# Shaping a minibinder against a Clostridium DUF3298 protein

Our target was a DUF3298 domain-containing protein from Clostridium. Its binding site combined a helix, neighbouring strands and proline-containing loops, with hydrophobic patches among polar and charged side chains.

The target sequence: MNFMPFDNYNMCKFCYLNRYNQNMHNNFKNYNNYYRKCNMETIPLNEQNLQPKNFRITYPFVKDIGNENISKFVNKSIANEVSNLFREQALPPEKINIQEVIGFYDVKLNKSCLLSILFGIYTYYANAAHGSTTYSSLNIDIDTGKIYKLSDLFTSRINYKPILEQKVKEYIKVNNVPLLEEYKGLHEDQQFYLTPNSLVLYYPIYEYTPYAYGLFQVPIPFKDILNLLGPASPIQRLLK

The starting binder, 79 residues long: MKKLKKLKYKDTEKMIVYNKNTGEVIAILPPPDYEFDNPNFGIILVSEEILKKEYPDLLKAKVLESKDGKEKKIVKIKE

Here is the predicted structure of the unmutated complex.
């Protein structure tokens, strides 16, 4: 069967556009991006510990995924993300009064060879009223080792930023989020994680919200952004 | 089953925690009570005097490790 006659004569314009998220002009049969299949529904994970005195860091470790090179790369990427989260918190000489460091993580997604992990580092300084918590995340394709940034989730043919910014504004309004200052939109390097059904944007404590609020997280269901997704988006693997 | 050895250290020493993959320093902490083994992170004990004199900015330092992990040294990153 020839796709060209089928596509040209097909009365289901919606079906064709929906399949390619309205991106009809750019060779819309990108087979390599679409037809990559992961053999594992869920990746086995173990937990690593780094527990010198007053320092308790746990982080996940990928176990036996059938490709040693990718497994090593993924585990190195996880350890490096833990490193990056720590470097600015623990190194300034004036911060040697650290009483406690607790590193933790939450696996937000482990499905269809997509791994999304939220990392947190809690640091308590002597004589502080409370600790300080910072967050980062890693969104990685276990099959290829690709680390996704926010723009990698979307088609380049649609400007996703104002659409996501409007969804954050609505979330703030509906949930009466106690803003410290006016919402200024997405960062260029906007931090996020994925769940099985949502994109979750998040902002550091104190950027927009007080410490008592905790991490400012804005879940955006995938069903509400389907028109933003390209055929190569990793989110397509979660919509089945 | 690994039994962790209790460490001996001087009161003037600090623990430098580093990433074994990159050599990057991630923390300066009081010395640990026990030896530990982690596949991704290592430690080195350095006198506070040396840290203040020679390594005032640990963001510009790395830890080099021998192939067998038994020899370690802290070095400056060239600007």
């Amino acid at each position: 069967m020839n796709f060209m006659p089928f596509d040209n004569y097909n009365m289901c314009k919606f079906c064709y556009l929906n399949r390619y998220n309205q991106n009809m002009h750019n060779n819309f049969k990108n087979y390599n991006n679409y037809y990559r299949k992961c053999n594992m529904e869920t990746i086995p994970l173990n937990e690593q510990n780094l527990q010198p005195k007053n320092f308790r860091i746990t982080y996940p470790f990928v176990k036996d995924i059938g490709n040693e090179n990718i497994s090593k790369f993924v585990n190195k990427s996880i350890a490096n993300e833990v490193s990056n989260l720590f470097r600015e918190q623990a190194l300034p000489p004036e911060k040697i009064n650290i009483q406690e460091v607790i590193g933790f993580y939450d696996v937000k997604l482990n499905k269809s060879c997509l791994l999304s992990i939220l990392f947190g580092i809690y640091t308590y300084y002597a004589n502080a009223a409370h600790g300080s918590t910072t967050y980062s995340s890693l969104n990685i394709d276990i099959d290829t080792g690709k680390i996704y940034k926010l723009s990698d989730l979307f088609t380049s043919r649609i400007n996703y930023k104002p659409i996501l910014e409007q969804k954050v504004k609505e979330y703030i309004k509906v949930n009466n989020v106690p803003l410290l200052e006016e919402y200024k939109g997405l960062h260029e390097d906007q931090q996020f994680y994925l769940t099985p059904n949502s994109l979750v944007l998040y902002y550091p404590i104190y950027e927009y919200t007080p410490y008592a609020y905790g991490l400012f997280q804005v879940p955006i269901p995938f069903k509400d952004i389907l028109n933003l997704l390209g055929p190569a988006s990793p989110i397509q693997r979660l919509l089945k | 089953m690994k039994k962790l050895k209790k460490l001996k250290y001087k009161d003037t020493e600090k623990m430098i925690v580093y990433n074994k993959n990159t050599g990057e320093v991630i923390a300066i902490l009081p010395p640990p009570d026990y030896e530990f083994d982690n596949p991704n992170f290592g430690i080195i004990l350095v006198s506070e005097e040396i840290l203040k004199k020679e390594y005032p900015d640990l963001l510009k330092a790395k830890v080099l490790e021998s192939k067998d992990g038994k020899e370690k040294k802290i070095v400056k990153i060239k600007e």

Nothing here was measured; structures and binding effects alike were computational predictions. Each step changed the best design so far, which we'll call the baseline.

## The binder's second strand and surrounding loops

We began with I26D, A27T, L58V and L59N. On the binder's second strand, I26 had rested against target S83, F86 and R87, and A27 against target F55. Both loop leucines had touched target L91, and L59's backbone had bonded to target R87. With these changes, binding was expected to decrease. The binder adopted a different pose, its D26 hydrogen-bonding to target N54 and F55. Losing hydrophobic packing may have dislodged it.

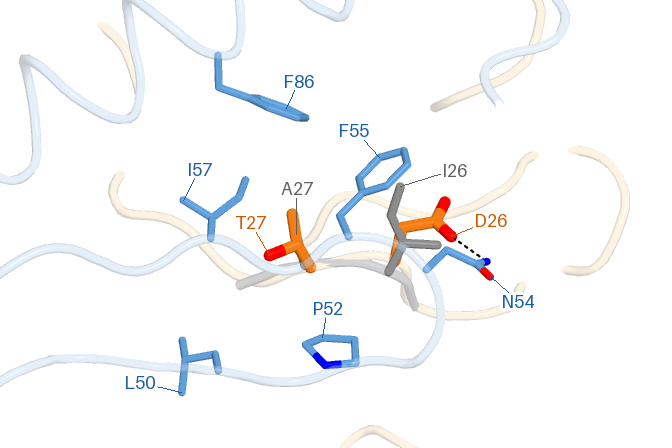
I26D and A27T near target N54, F55 and F86, with the old binder laid onto the new pose, old side chains gray, new ones orange and target residues blue. These views use one predicted model apiece and draw its polar contacts as dashes; the text counts only contacts that most of the models share.

Next came E24K, V25L, L29F and P56D. Binder E24 and V25 had contacted target R87, L29 had met target F55, and P56 had grazed target P93. Introducing these was predicted to lower binding sharply. No reliable pose emerged, so repulsion between the new lysine and target R87 remained a guess.

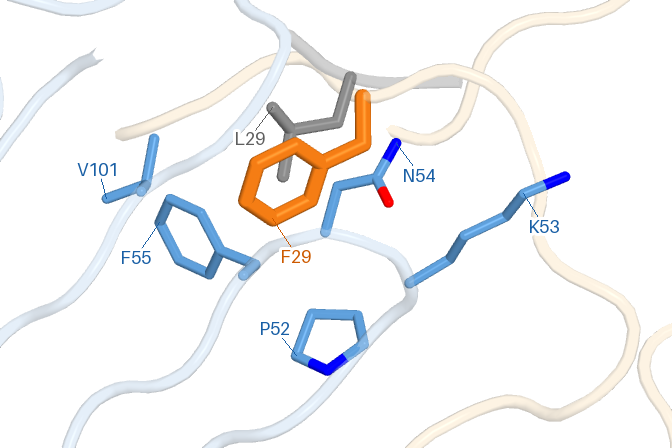
L29F laid onto the earlier pose, near target P52 and F55.

Step three combined N19H, E24D, I26M and L58V. The binder's first-strand N19 had hydrogen-bonded to target N80 and S83, while E24 and I26 had leaned on the same helix and L58 on target L91. This variant fell far short of the baseline in predicted binding. It could not be placed confidently, leaving the cause unresolved.

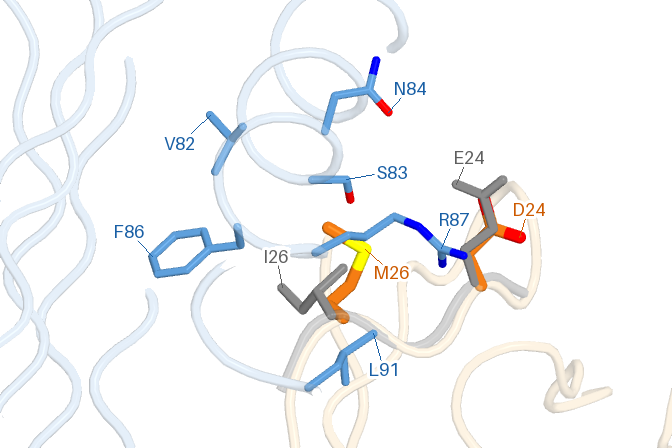
I26M and E24D laid onto the earlier pose, near target S83, F86 and R87.

Then came N21K, A27G, L29R and L59F. Binder N21 had touched target K76, A27 and L29 had covered target F55, and L59 had met target R87 and L91. Of the two designs, the better predicted binder was the baseline, by far. The variant's pose was uncertain; perhaps glycine and arginine made poor partners for the target's aromatic ring.

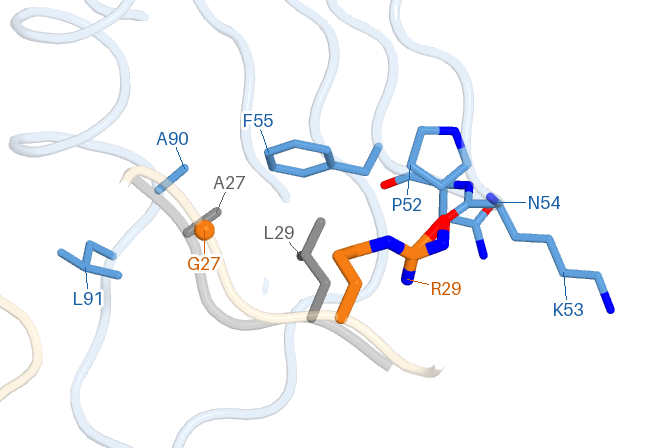
L29R and A27G near target P52, F55 and L91.

## Along the target's helix

F41Y added a hydroxyl to a third-strand ring that had nestled among target L50, Y59, A79, V82 and S83. The computed outcome was a less stable complex. No dependable pose resulted, but burying a polar group in that largely hydrophobic pocket was plausibly costly.

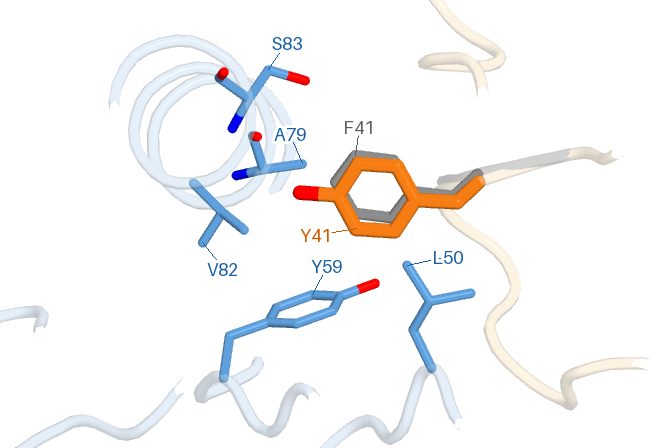
F41Y laid onto the earlier pose, among target L50, Y59 and V82.

N21R replaced the binder's loop asparagine beside target K76. Binding was expected to drop steeply relative to the baseline. The binder's placement was unreliable, though a long, charged side chain may have fitted poorly there.

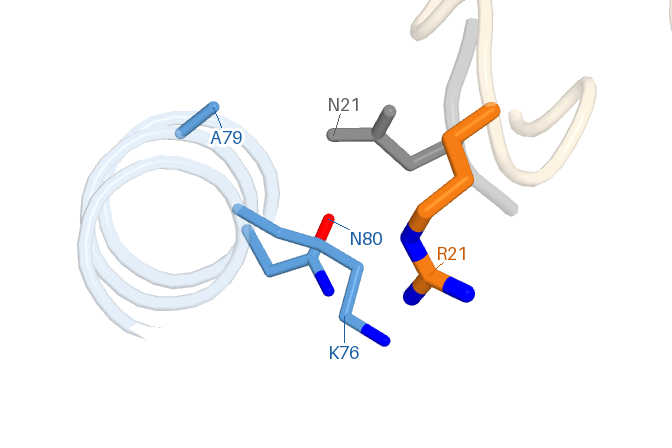
N21R near target K76, A79 and N80.

E24A trimmed the binder's loop glutamate that had lain against target R87. Introducing it was predicted to leave binding about intact. Alanine still touched that arginine, suggesting the acid was dispensable. The starting design remained our baseline.

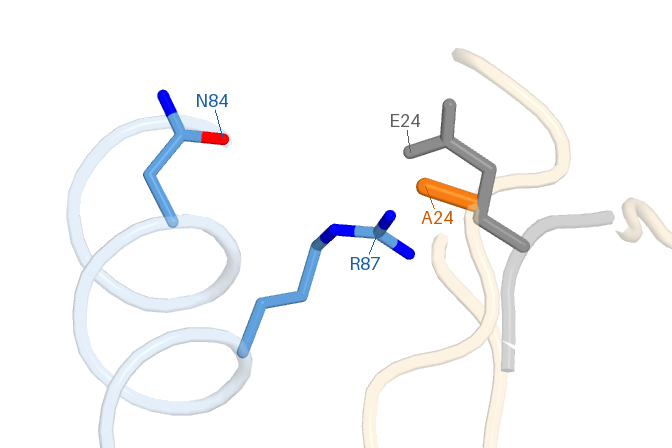
E24A beside target N84 and R87.

N40D changed a binder loop residue that had hydrogen-bonded to target Y59 and pressed against it and A79. This variant outperformed the baseline in predicted binding and was carried forward. Aspartate made the same contacts, so they did not explain the gain.

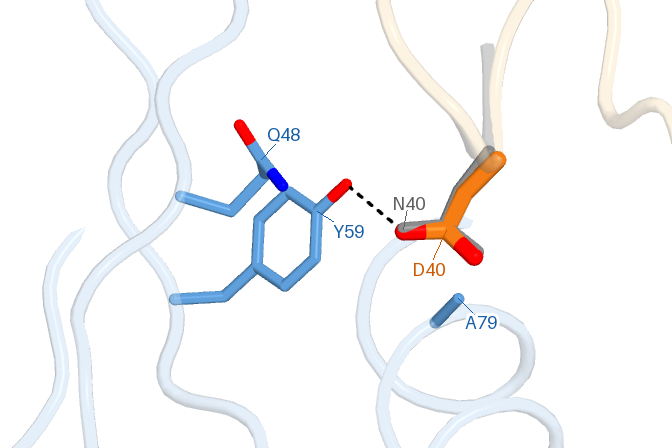
N40D near target Q48, Y59 and A79.

## The loop beyond the helix

I28V shortened a second-strand residue that had no lasting target contact in this baseline. Neither design was clearly the better predicted binder, so I28 stayed. Valine only brushed target L91, and binder F36 picked up target P52. Position 28 seemed peripheral.

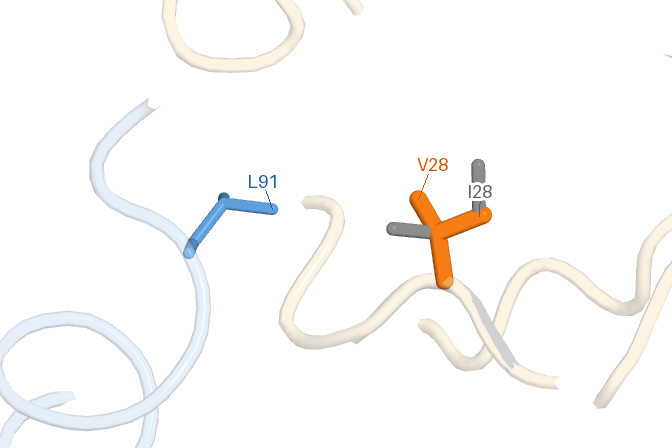
I28V near target L91, with the old binder laid onto the new pose.

L59R replaced a binder loop leucine resting on target L91. The modelled outcome was a more stable complex, and R59 joined the baseline. Arginine kept the packing and hydrogen-bonded to that target residue's backbone. This apparently outweighed both the like charge of nearby target R87 and binder E24's lost packing there.

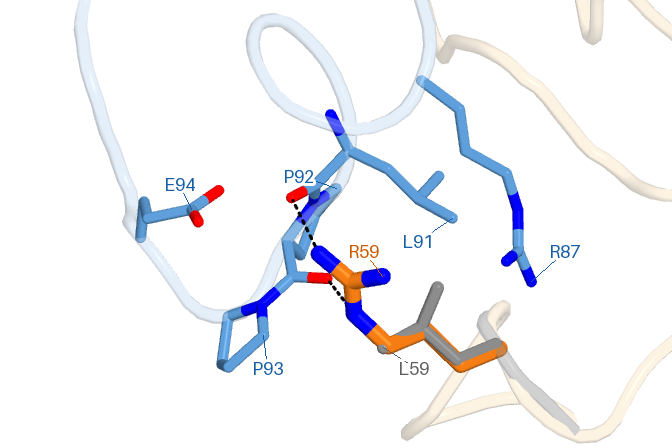
L59R near target R87, L91 and P92, with the old binder laid onto the new pose.

## The binder's loops around the site

F36K exchanged a loop phenylalanine that had leaned on target L50. With lysine there, binding was expected to decrease. It hydrogen-bonded to target N49, perhaps poor compensation for the ring's packing. Elsewhere, binder R59 gained a bond to target R87, but binder N19 lost packing on target S83, and binder P31 its bond to target K53.

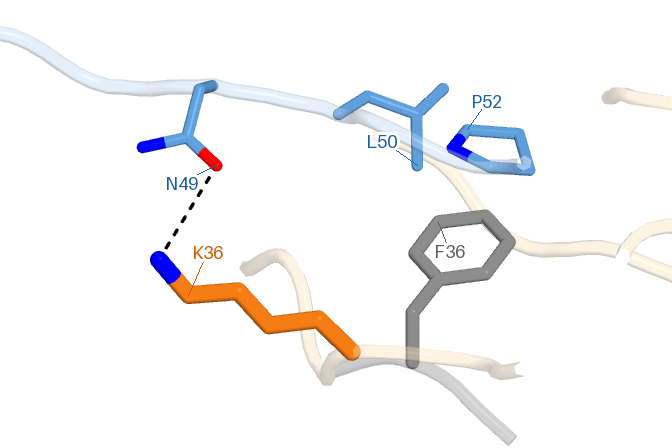
F36K near target N49, L50 and P52.

Step twelve brought N21R, L29V, N38R and L58P. Binder N38 had hydrogen-bonded to target N49 and Y59; N21 had touched target K76, L29 target P52 and F55, and L58 target L91. Introducing the set was predicted to lower binding greatly. Binder R21 still reached target K76, but R38 lost the bond to target Y59, V29 lost target P52, and P58 made no stable contact. These losses may have added up.

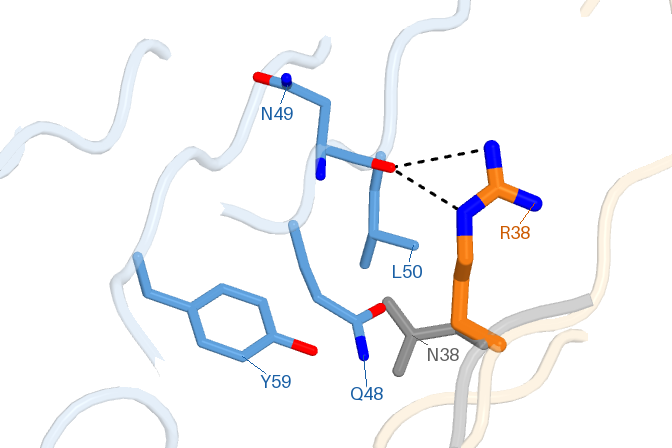
N38R near target N49, L50 and Y59.

N21E put an acid where the binder's asparagine had touched target K76. This variant underperformed the baseline in predicted binding, despite a new salt bridge to that lysine. The contacts did not explain it, but with both charges faring poorly, the position seemed to prefer something small and neutral.

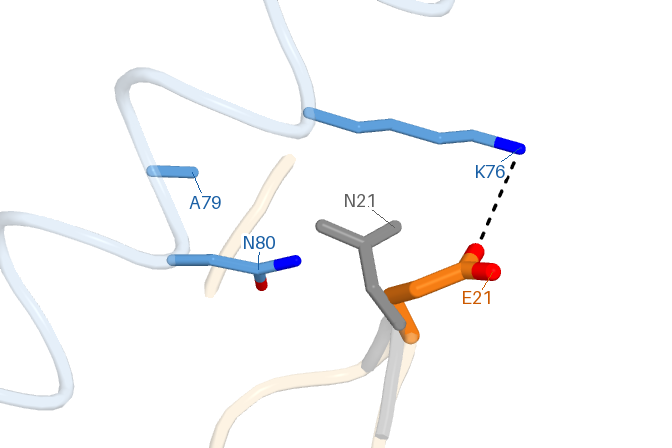
N21E near target K76, A79 and N80.

Then we had P30Q, N38K, P39A and L58Q. Binder P30 had lacked a steady partner, N38 had bonded to target N49 and Y59, P39 had touched target Q48, and L58 target L91. Of the two designs, the better predicted binder was the baseline. Binder K38 lost both hydrogen bonds, and M15 and L29 slipped off target P52. Those losses may have outweighed gains such as binder A39 reaching target Y59.

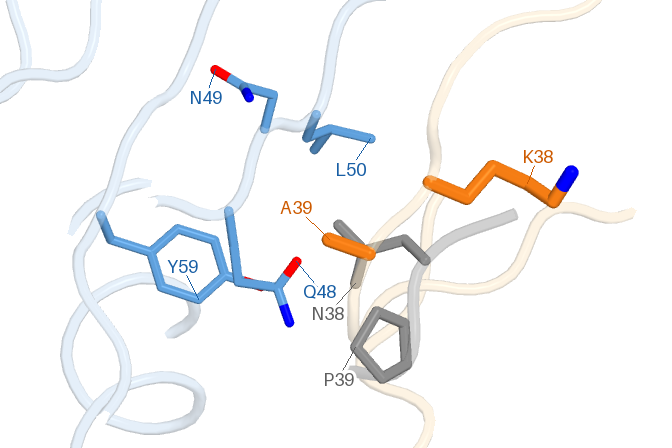
N38K and P39A near target Q48, N49 and Y59.

E71D shortened a binder loop acid with no persistent target contact. The computed stability of the complex was essentially unchanged, and E71 stayed. Aspartate also found no partner, probably lying too far away to matter.

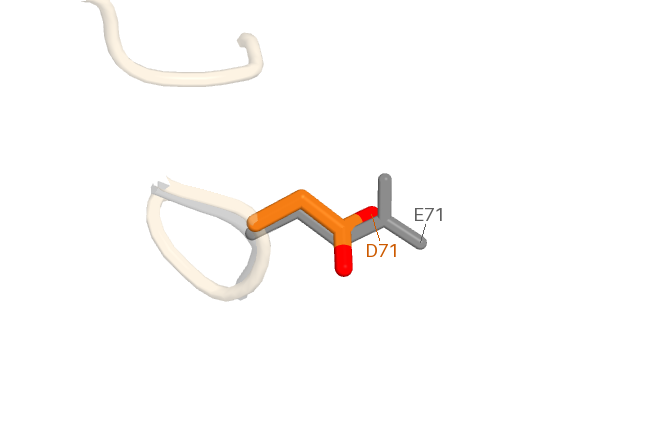
E71D, with no target residue close enough to draw.

Step sixteen combined P32S, F36K, D40L and Y55F. Binder P32 had grazed target K53, F36 had touched target L50, D40 had met target Y59 and A79, and Y55 had lacked a regular partner. Binding was expected to increase, and all four changes entered the baseline. Binder L40 gave up a hydrogen bond but spread across target Y59, F61, N75 and A79. Binder K36 bonded to target N49, while the other two made no lasting contact. Since F36K alone had hurt, leucine's wider packing was a plausible explanation, though no variant isolated it.

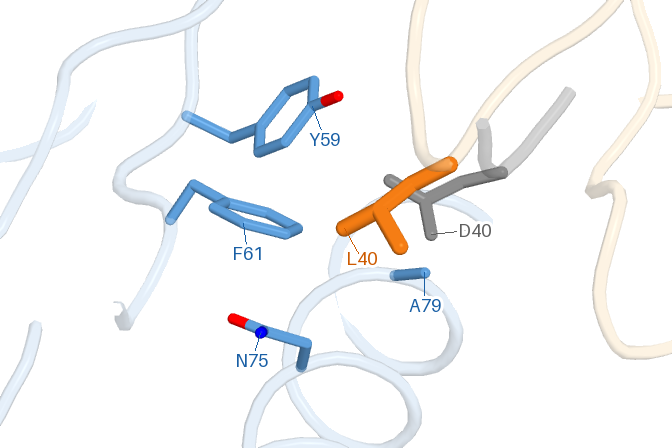
D40L among target Y59, F61, N75 and A79.

Next were E24K, V25Q, K36E and L40K. Binder E24 had formed a salt bridge with target R87, V25's backbone had bonded to that arginine, K36 had bonded to target N49, and L40 had covered the patch around target Y59. Introducing these was predicted to lower binding severely. No trustworthy pose remained; charge repulsion and lost hydrophobic packing could both have contributed.

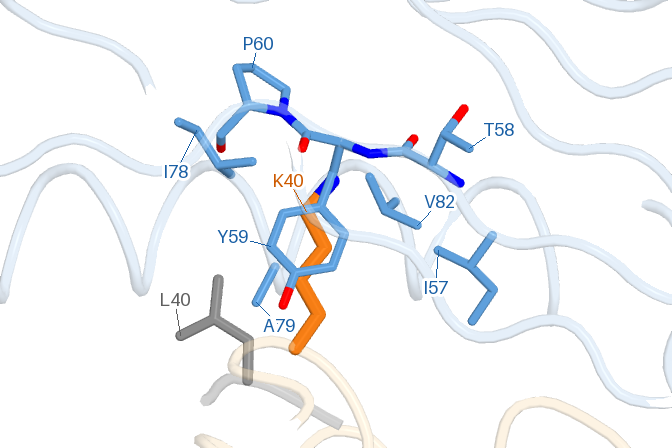
L40K laid onto the earlier pose, near target I57, Y59 and A79.

## The whole interface

The best design came from step sixteen and carried P32S, F36K, N40L, Y55F and L59R relative to the start. Its predicted binding was far better than the starting binder's, with a confidently modelled interface.

Its sequence: MKKLKKLKYKDTEKMIVYNKNTGEVIAILPPSDYEKDNPLFGIILVSEEILKKEFPDLRKAKVLESKDGKEKKIVKIKE

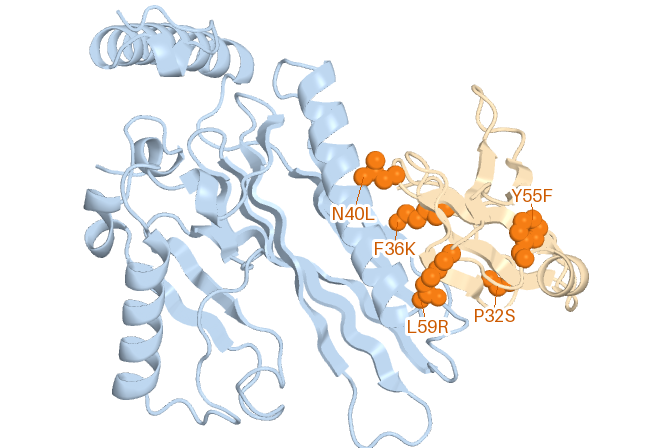
The final complex, with the target pale blue, the binder pale orange and side chains that differ from the start as orange spheres.

So what did this target want? The predictions favored a hydrophobic core: phenylalanine at binder position 41 against target Y59 and V82, with leucine at 40, in combination, extending toward target F61. Binder I26, A27 and L29 covered target F86, F55 and P52, and binder L58 met target L91, although these four were only changed in groups.

Around that core, the predictions favored neutral asparagine at binder position 21 and arginine at 59, which reached the target's backbone. The best design also kept hydrogen-bonding asparagines at 19 and 38, while positions 24, 28 and 71 tolerated trimming.

They disfavored a hydroxyl at binder position 41, long charged side chains at 21, lysine at 36 on its own, and combinations that put charges at 26 or 29, or lysine at 24 or 40. A new salt bridge or hydrogen bond was no guarantee of stronger predicted binding.